The target was a helix-turn-helix protein from Clostridium, possibly a single domain of it. Its site was largely helical, with hydrophobic side chains bordered by glutamates and lysines.

Target sequence: MLKMKLHIRLAEKRLTQKELAQITGIRLATISGYCNDNFKMISKEHLEILCKFFKCKISDLLEYEED

Starting antibody Fv: VH: QVQLVQSGAEVKKPGASVKVSCKAFGYTDSFLIIHWVRQAPGQGLEWVGWIVLHVGQTNYAQKFQGRVTMTRDTSISTAYMELSRLRSDDTAVYYCARSLRRAAGFDIWGQGTMVTVSS VL: DIQMTQSPSSVSASVGDRVTIACRASESVSDYLNWYQQRPGKAPQLLIYAASNLYSGVPSRFSGSGSGTDFTLTINSLQPEDFATYYCQQTRLLTATFGGGTKLEIK

All structures and outcomes were computed rather than measured, with binding inferred from the modeled interfaces. Numbering is sequential along each chain; antibody residues are marked VH or VL, and unmarked residues belong to the target.

In the starting model, the first baseline, VH Phe31, VH Ile33 and VH Val52 gathered around Ile23, and VH Trp50 lay against Phe53. VL Leu94 touched both target residues and Ile49. CDR-H2 supplied hydrogen bonds, and VL Arg92 paired with Glu45.

## Design 1

With VH Val55 to Leu and VH Gln57 to Leu, predicted binding stayed about where it was. VH 55 moved from Leu15 to Glu19, while VH Leu57 took over Leu15, giving up Phe53 packing and the hydrogen bonds to Lys13 and the Phe53 backbone. VH Ile33, VH Trp50 and VH Thr58 also lost contacts. The new packing may have offset these losses, but neither mutation was kept.

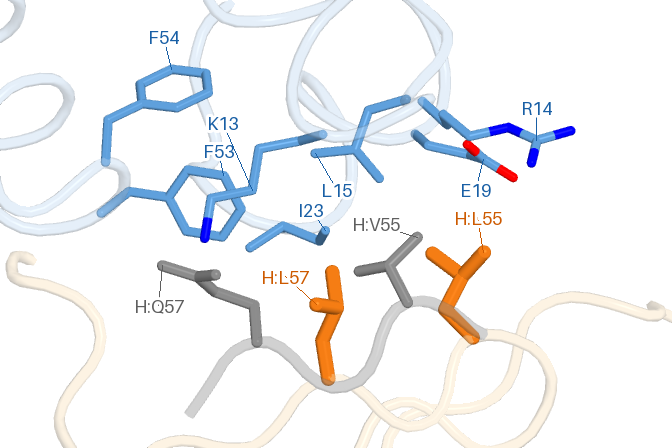
VH Gln57 to Leu and VH Val55 to Leu, with old side chains gray, new ones orange, and target residues including Lys13, Leu15, Glu19 and Phe53 blue. Throughout, dashed lines are the polar contacts of just the one model drawn; the discussion ignores those that don't recur across predictions.

## Design 2

When VH Gln57 to Pro and VL Leu94 to Tyr were modeled, the complex was strongly destabilized. No reliable binding geometry emerged. Proline cannot reproduce glutamine's hydrogen bonds, and tyrosine may have been too large for the space among Ile23, Ile49 and Phe53, but their effects were not separated.

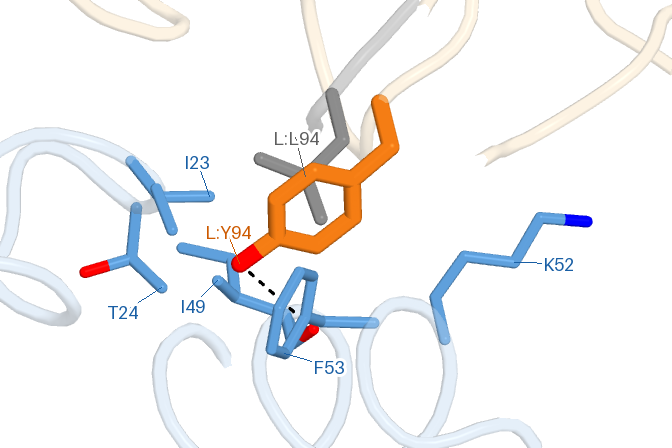
VL Leu94 to Tyr beside Ile23, Ile49 and Phe53.

## Design 3

Relative to the baseline, VH Val52 to Leu, VH Thr58 to Arg and VL Leu94 to Gln were predicted to strongly disfavor complex formation. The antibody's placement became uncertain. Possible causes included crowding at Ile23 by VH Leu52, a positive charge where VH Thr58 had bonded to Lys55, and a polar VL Gln94 facing hydrophobic residues.

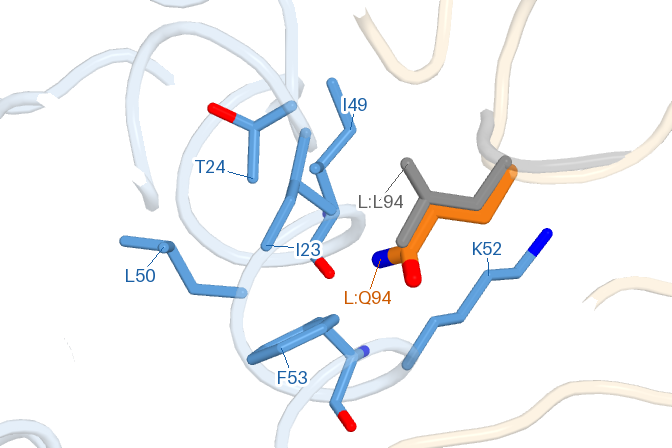
VL Leu94 to Gln, superimposed on the baseline pose, with Ile23, Ile49 and Phe53.

## Design 4

VL Leu94 to Val, when placed in the baseline, appeared unfavorable to predicted binding. Its contacts could not be assigned reliably. Valine is hydrophobic but shorter and branched nearer the backbone, so it probably lacked the reach to span Ile23, Ile49 and Phe53.

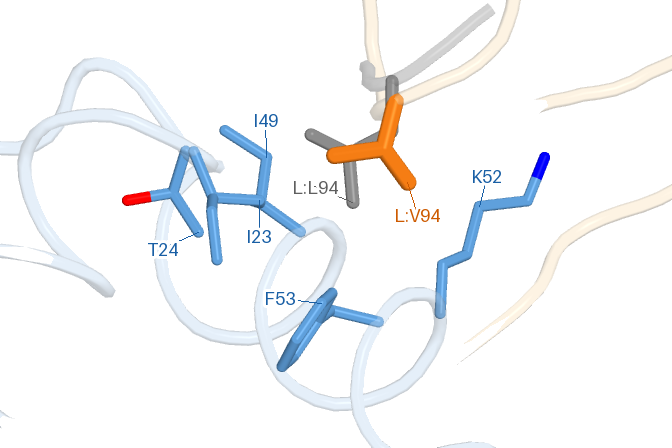
VL Leu94 to Val with Ile23, Ile49 and Phe53.

## Design 5

With VH Arg101 to Leu and VL Leu94 to Gly, predicted binding became much worse. The model gave no dependable arrangement. VH Arg101 had touched Gln22 near the like-charged Lys18; any relief of that repulsion was plausibly outweighed by removing the VL side chain from the hydrophobic patch.

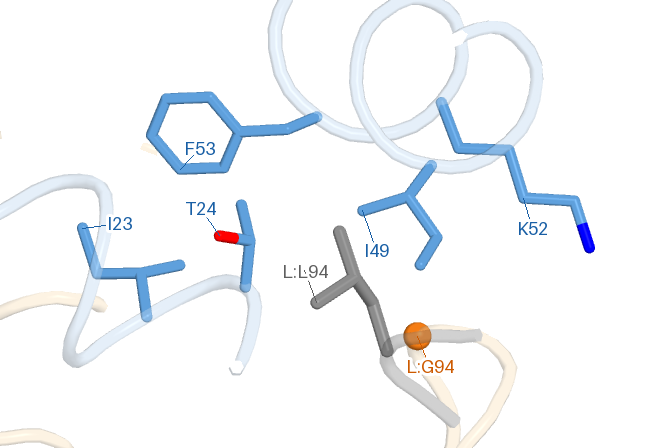
VL Leu94 to Gly, overlaid on the baseline pose, with Ile23, Ile49 and Phe53.

## Design 6

When VH Phe31 to Thr, VL Arg92 to His and VL Leu93 to Phe were modeled, the complex was essentially unaffected. VH Thr31 kept Ile23 but lost Glu19 and Gln22, and VL His92 only grazed the former salt-bridge partner, Glu45. VL Phe93 retained Ile49, added packing against Glu45 and bonded to Lys52 through its backbone. Gains and losses may have canceled, and the baseline was retained.

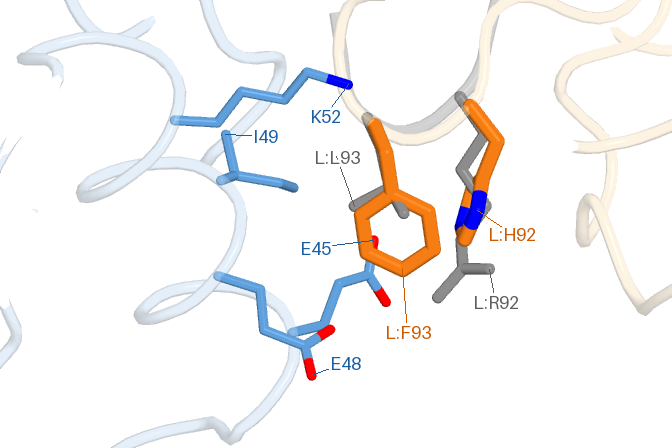
VL Leu93 to Phe and VL Arg92 to His with Glu45, Glu48, Ile49 and Lys52.

## Design 7

Relative to the baseline, VL Leu94 to Thr was predicted to strongly disfavor complex formation. No well-defined pose was obtained. Threonine resembles valine in shape but carries a hydroxyl, so its larger penalty suggested that polarity beside Ile23, Ile49 and Phe53 compounded the loss of reach.

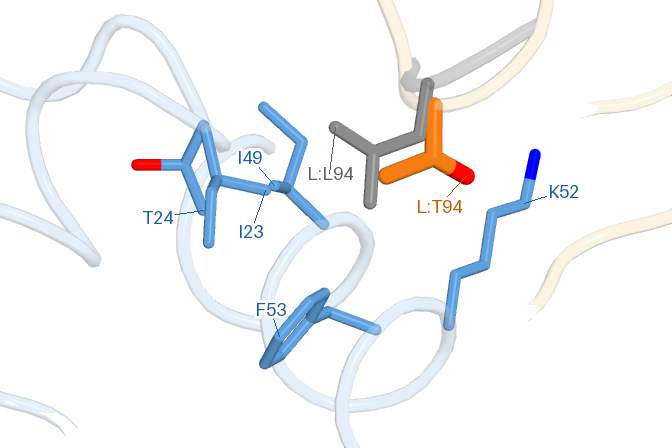
VL Leu94 to Thr, superimposed on the baseline pose, with Ile23, Ile49 and Phe53.

## Design 8

Placed together in the baseline, VH Phe31 to Met, VH Leu100 to Lys and VL Leu94 to Thr appeared highly unfavorable to predicted binding. The interface was again unresolved. VH Phe31 had covered Glu19, Gln22 and Ile23, whereas VH Leu100 had no persistent partner. VL Thr94 had been damaging alone, and the VH mutations did not rescue it.

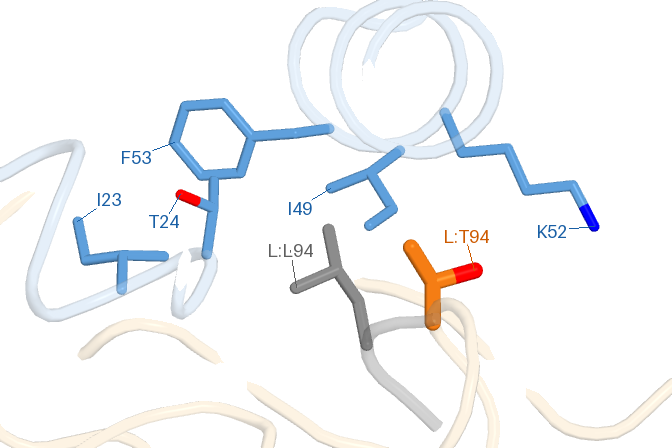
VL Leu94 to Thr near Ile23, Ile49, Lys52 and Phe53.

## Design 9

With VH Arg101 to Ala and VL Arg92 to Asn, predicted binding hardly changed. Neither new residue engaged the target steadily, so their Gln22 contact and Glu45 salt bridge disappeared. The pose shifted, separating VH Phe31 from Gln22 and VH Ile33 from Ile23, and breaking the VH His54 bond to Glu19. Reduced repulsion from Lys18 may have compensated. Neither mutation was carried forward.

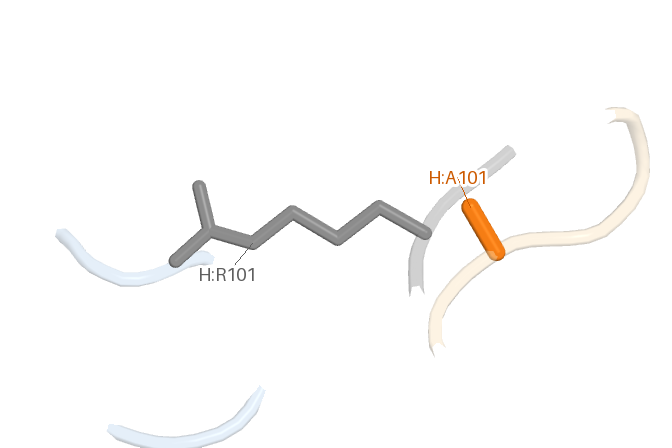
VH Arg101 to Ala, with the earlier antibody overlaid on the new pose and no target residue close enough to draw.

## Design 10

When VH Phe31 to Leu and VH Arg102 to Leu were modeled, the complex was stabilized. VH Leu31 preserved the contacts with Glu19, Gln22 and Ile23. Whereas VH Arg102 had merely brushed Gln22, VH Leu102 nestled against Ile23 and Phe53 and formed a backbone-to-backbone hydrogen bond with Ile23. VL Arg92 lost Glu45, VL Leu93 lost Ile49 and VL Leu94 lost Ile23. Hydrophobic burial by CDR-H3 may have outweighed these losses, although neither mutation was tested alone. Both entered the new baseline.

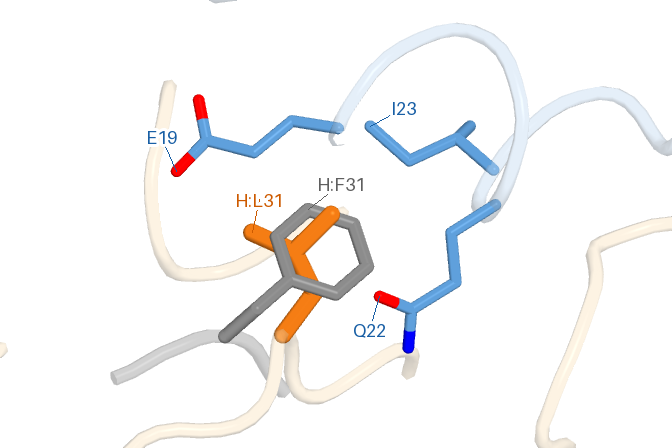
VH Phe31 to Leu with Glu19, Gln22 and Ile23.

## Design 11

Relative to the new baseline, VH Gln57 to Trp and VH Leu102 to Ile were predicted to strongly disfavor complex formation. The antibody could not be positioned with confidence. Both replaced residues had touched Phe53, and either the bulky indole or isoleucine's different branching could have disturbed that fit.

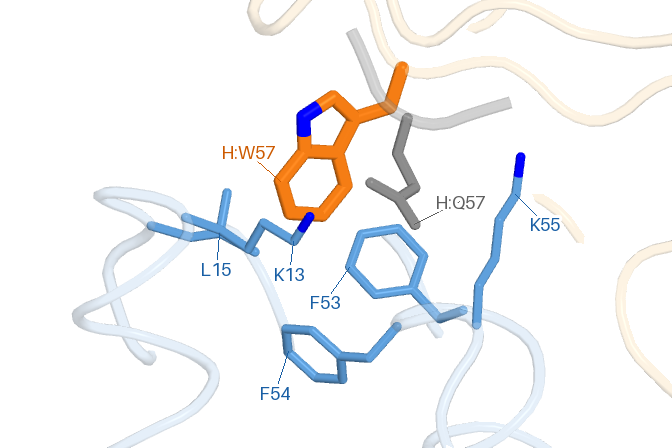
VH Gln57 to Trp with Lys13, Leu15, Phe53 and Phe54.

## Design 12

VH Gln57 to Trp, placed alone in the baseline, appeared highly unfavorable to predicted binding. The indole lay against Lys13, Phe53 and Phe54, and VL Tyr32 gained contact with Glu45. However, the hydrogen bonds to Lys13 and the Phe53 backbone vanished, as did one from VH Thr58 to Lys55. Since leucine had been tolerated here in design 1, albeit with another mutation, bulk probably contributed beyond the lost bonds.

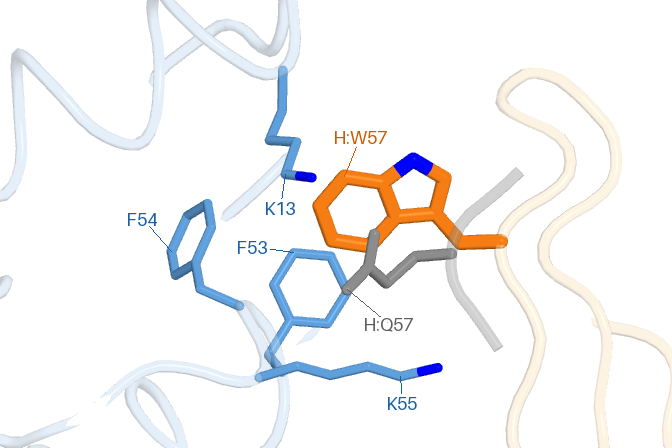
VH Gln57 to Trp beside Lys13, Phe53, Phe54 and Lys55.

## Design 13

With VH Ser30 to Thr and VL Asp31 to Asn, predicted binding remained much the same. Neither position made lasting contact with the target before or after these conservative changes, and neither mutation was kept.

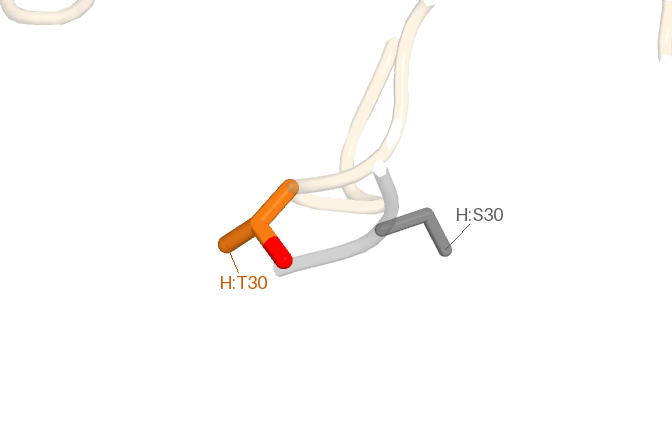
VH Ser30 to Thr, with no target residue near enough to show.

## Design 14

When VH Thr58 to Gln was modeled, the complex was largely unaffected. The side-chain hydrogen bond to Lys55 was lost while the backbone bond persisted, suggesting that the hydroxyl was dispensable. The baseline was unchanged.

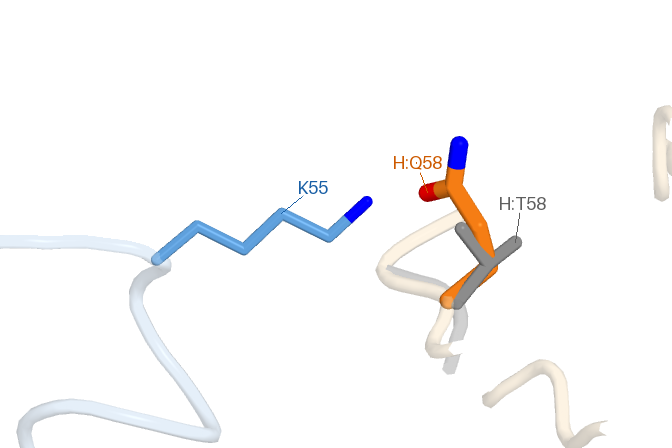
VH Thr58 to Gln beside Lys55.

## Design 15

Relative to the baseline, VH Val55 to Ala, VH Asn59 to Ile and VL Leu94 to Arg were predicted to strongly disfavor complex formation. No trustworthy pose resulted. VH Val55 had covered Leu15, and VH Asn59 had only skimmed Lys52. VL Leu94 had rested against Ile49, Lys52 and Phe53, a hydrophobic and positive setting likely to suit arginine poorly, though that mutation was not isolated.

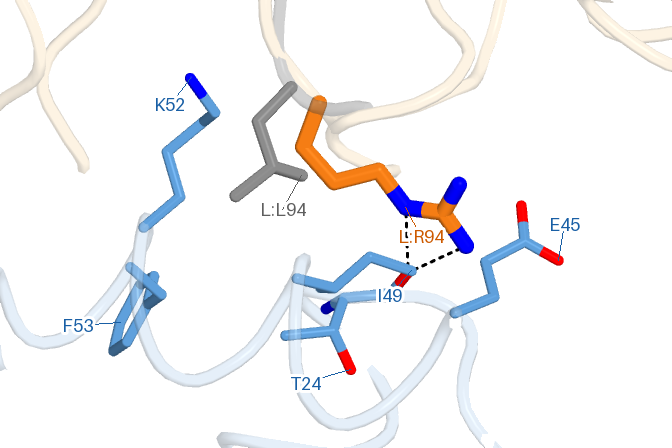
VL Leu94 to Arg with Glu45, Ile49, Lys52 and Phe53.

## Design 16

VH Arg101 to Asn, when placed in the baseline, appeared inconsequential for predicted binding. Glancing contacts with Gln22, Ile23 and Gly25 gave way to packing against Gly25, and VL Arg92 regained its Glu45 salt bridge. These interactions seemingly added little, and the mutation was not retained.

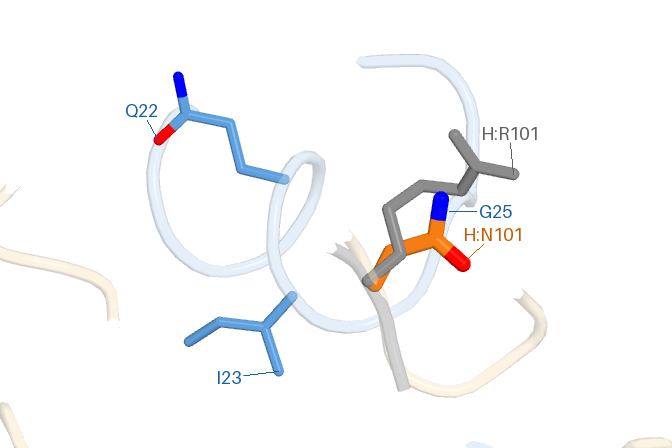
VH Arg101 to Asn with Gln22, Ile23 and Gly25.

## Design 17

With VH Ala103 to Met, predicted binding improved. Alanine had made no consistent contact, whereas methionine reached Ile49. Its long, flexible side chain probably covered hydrophobic surface beyond the reach of a methyl group. This design became the baseline.

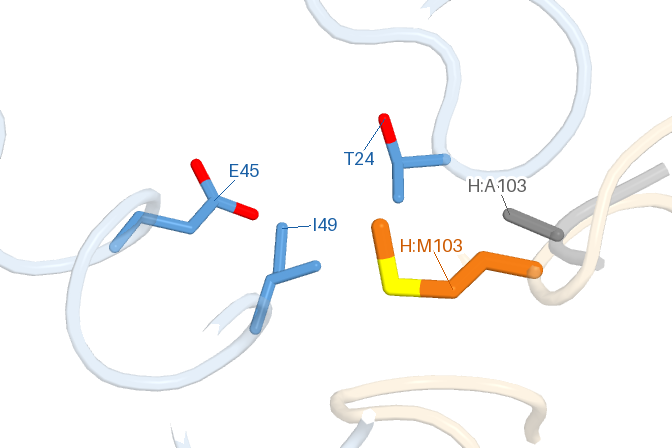
VH Ala103 to Met with Thr24, Glu45 and Ile49.

## Design 18

When VH His54 to Lys, VH Thr58 to Tyr and VL Thr95 to Ser were modeled, the complex was stabilized. VH Lys54 stayed against Glu19 and replaced a hydrogen bond with a salt bridge. VH Tyr58 kept the backbone bond to Lys55 and added packing against it, while VL 95 remained in marginal contact with Lys52. Charge pairing and aromatic packing were both plausible contributors, but were not separated. All three mutations were kept.

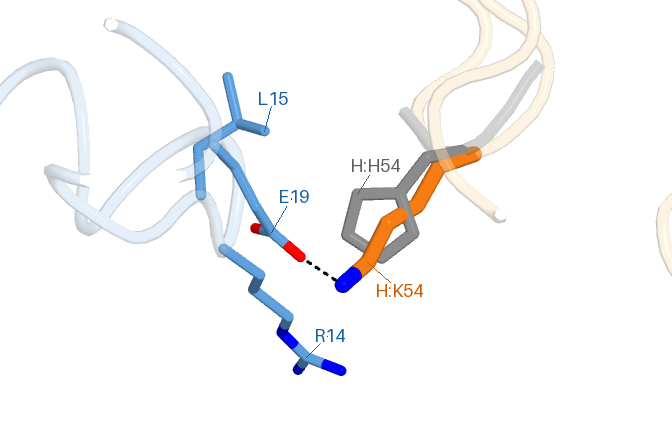
VH His54 to Lys with Arg14, Leu15 and Glu19.

## Overall result and target preferences

Design 18 ranked highest and was predicted to bind far better than the start. It carried VH Phe31 to Leu, VH His54 to Lys, VH Thr58 to Tyr, VH Arg102 to Leu, VH Ala103 to Met and VL Thr95 to Ser.

Final sequence: VH: QVQLVQSGAEVKKPGASVKVSCKAFGYTDSLLIIHWVRQAPGQGLEWVGWIVLKVGQYNYAQKFQGRVTMTRDTSISTAYMELSRLRSDDTAVYYCARSLRLMAGFDIWGQGTMVTVSS VL: DIQMTQSPSSVSASVGDRVTIACRASESVSDYLNWYQQRPGKAPQLLIYAASNLYSGVPSRFSGSGSGTDFTLTINSLQPEDFATYYCQQTRLLSATFGGGTKLEIK

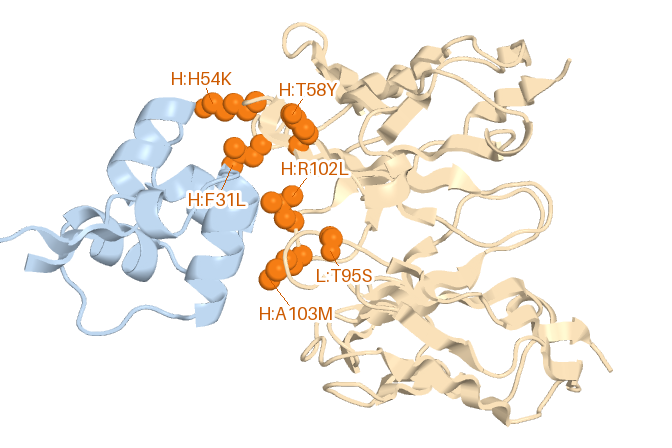
The final complex, with the target pale blue, the antibody pale orange and side chains differing from the start as orange spheres.

The predictions favored close hydrophobic coverage of Ile23, Ile49 and Phe53. Leucines at VL 94, VH 31 and VH 102 and methionine at VH 103 provided it, supported by VH Ile33, VH Trp50 and VH Val52, with VH Val55 against Leu15. Around this patch, the preferred model placed lysine at VH 54 opposite Glu19, a hydrogen-bonding glutamine at VH 57 by Lys13 and Phe53, and tyrosine at VH 58 along Lys55. VL Tyr32 bonded to Glu45, and the VL Leu93 backbone to Lys52. The arginines at VH 101 and VL 92 appeared replaceable.

The predictions argued against tryptophan at VH 57 and, most consistently, against replacing VL Leu94: every design with a smaller, polar, charged or aromatic residue there fared worse.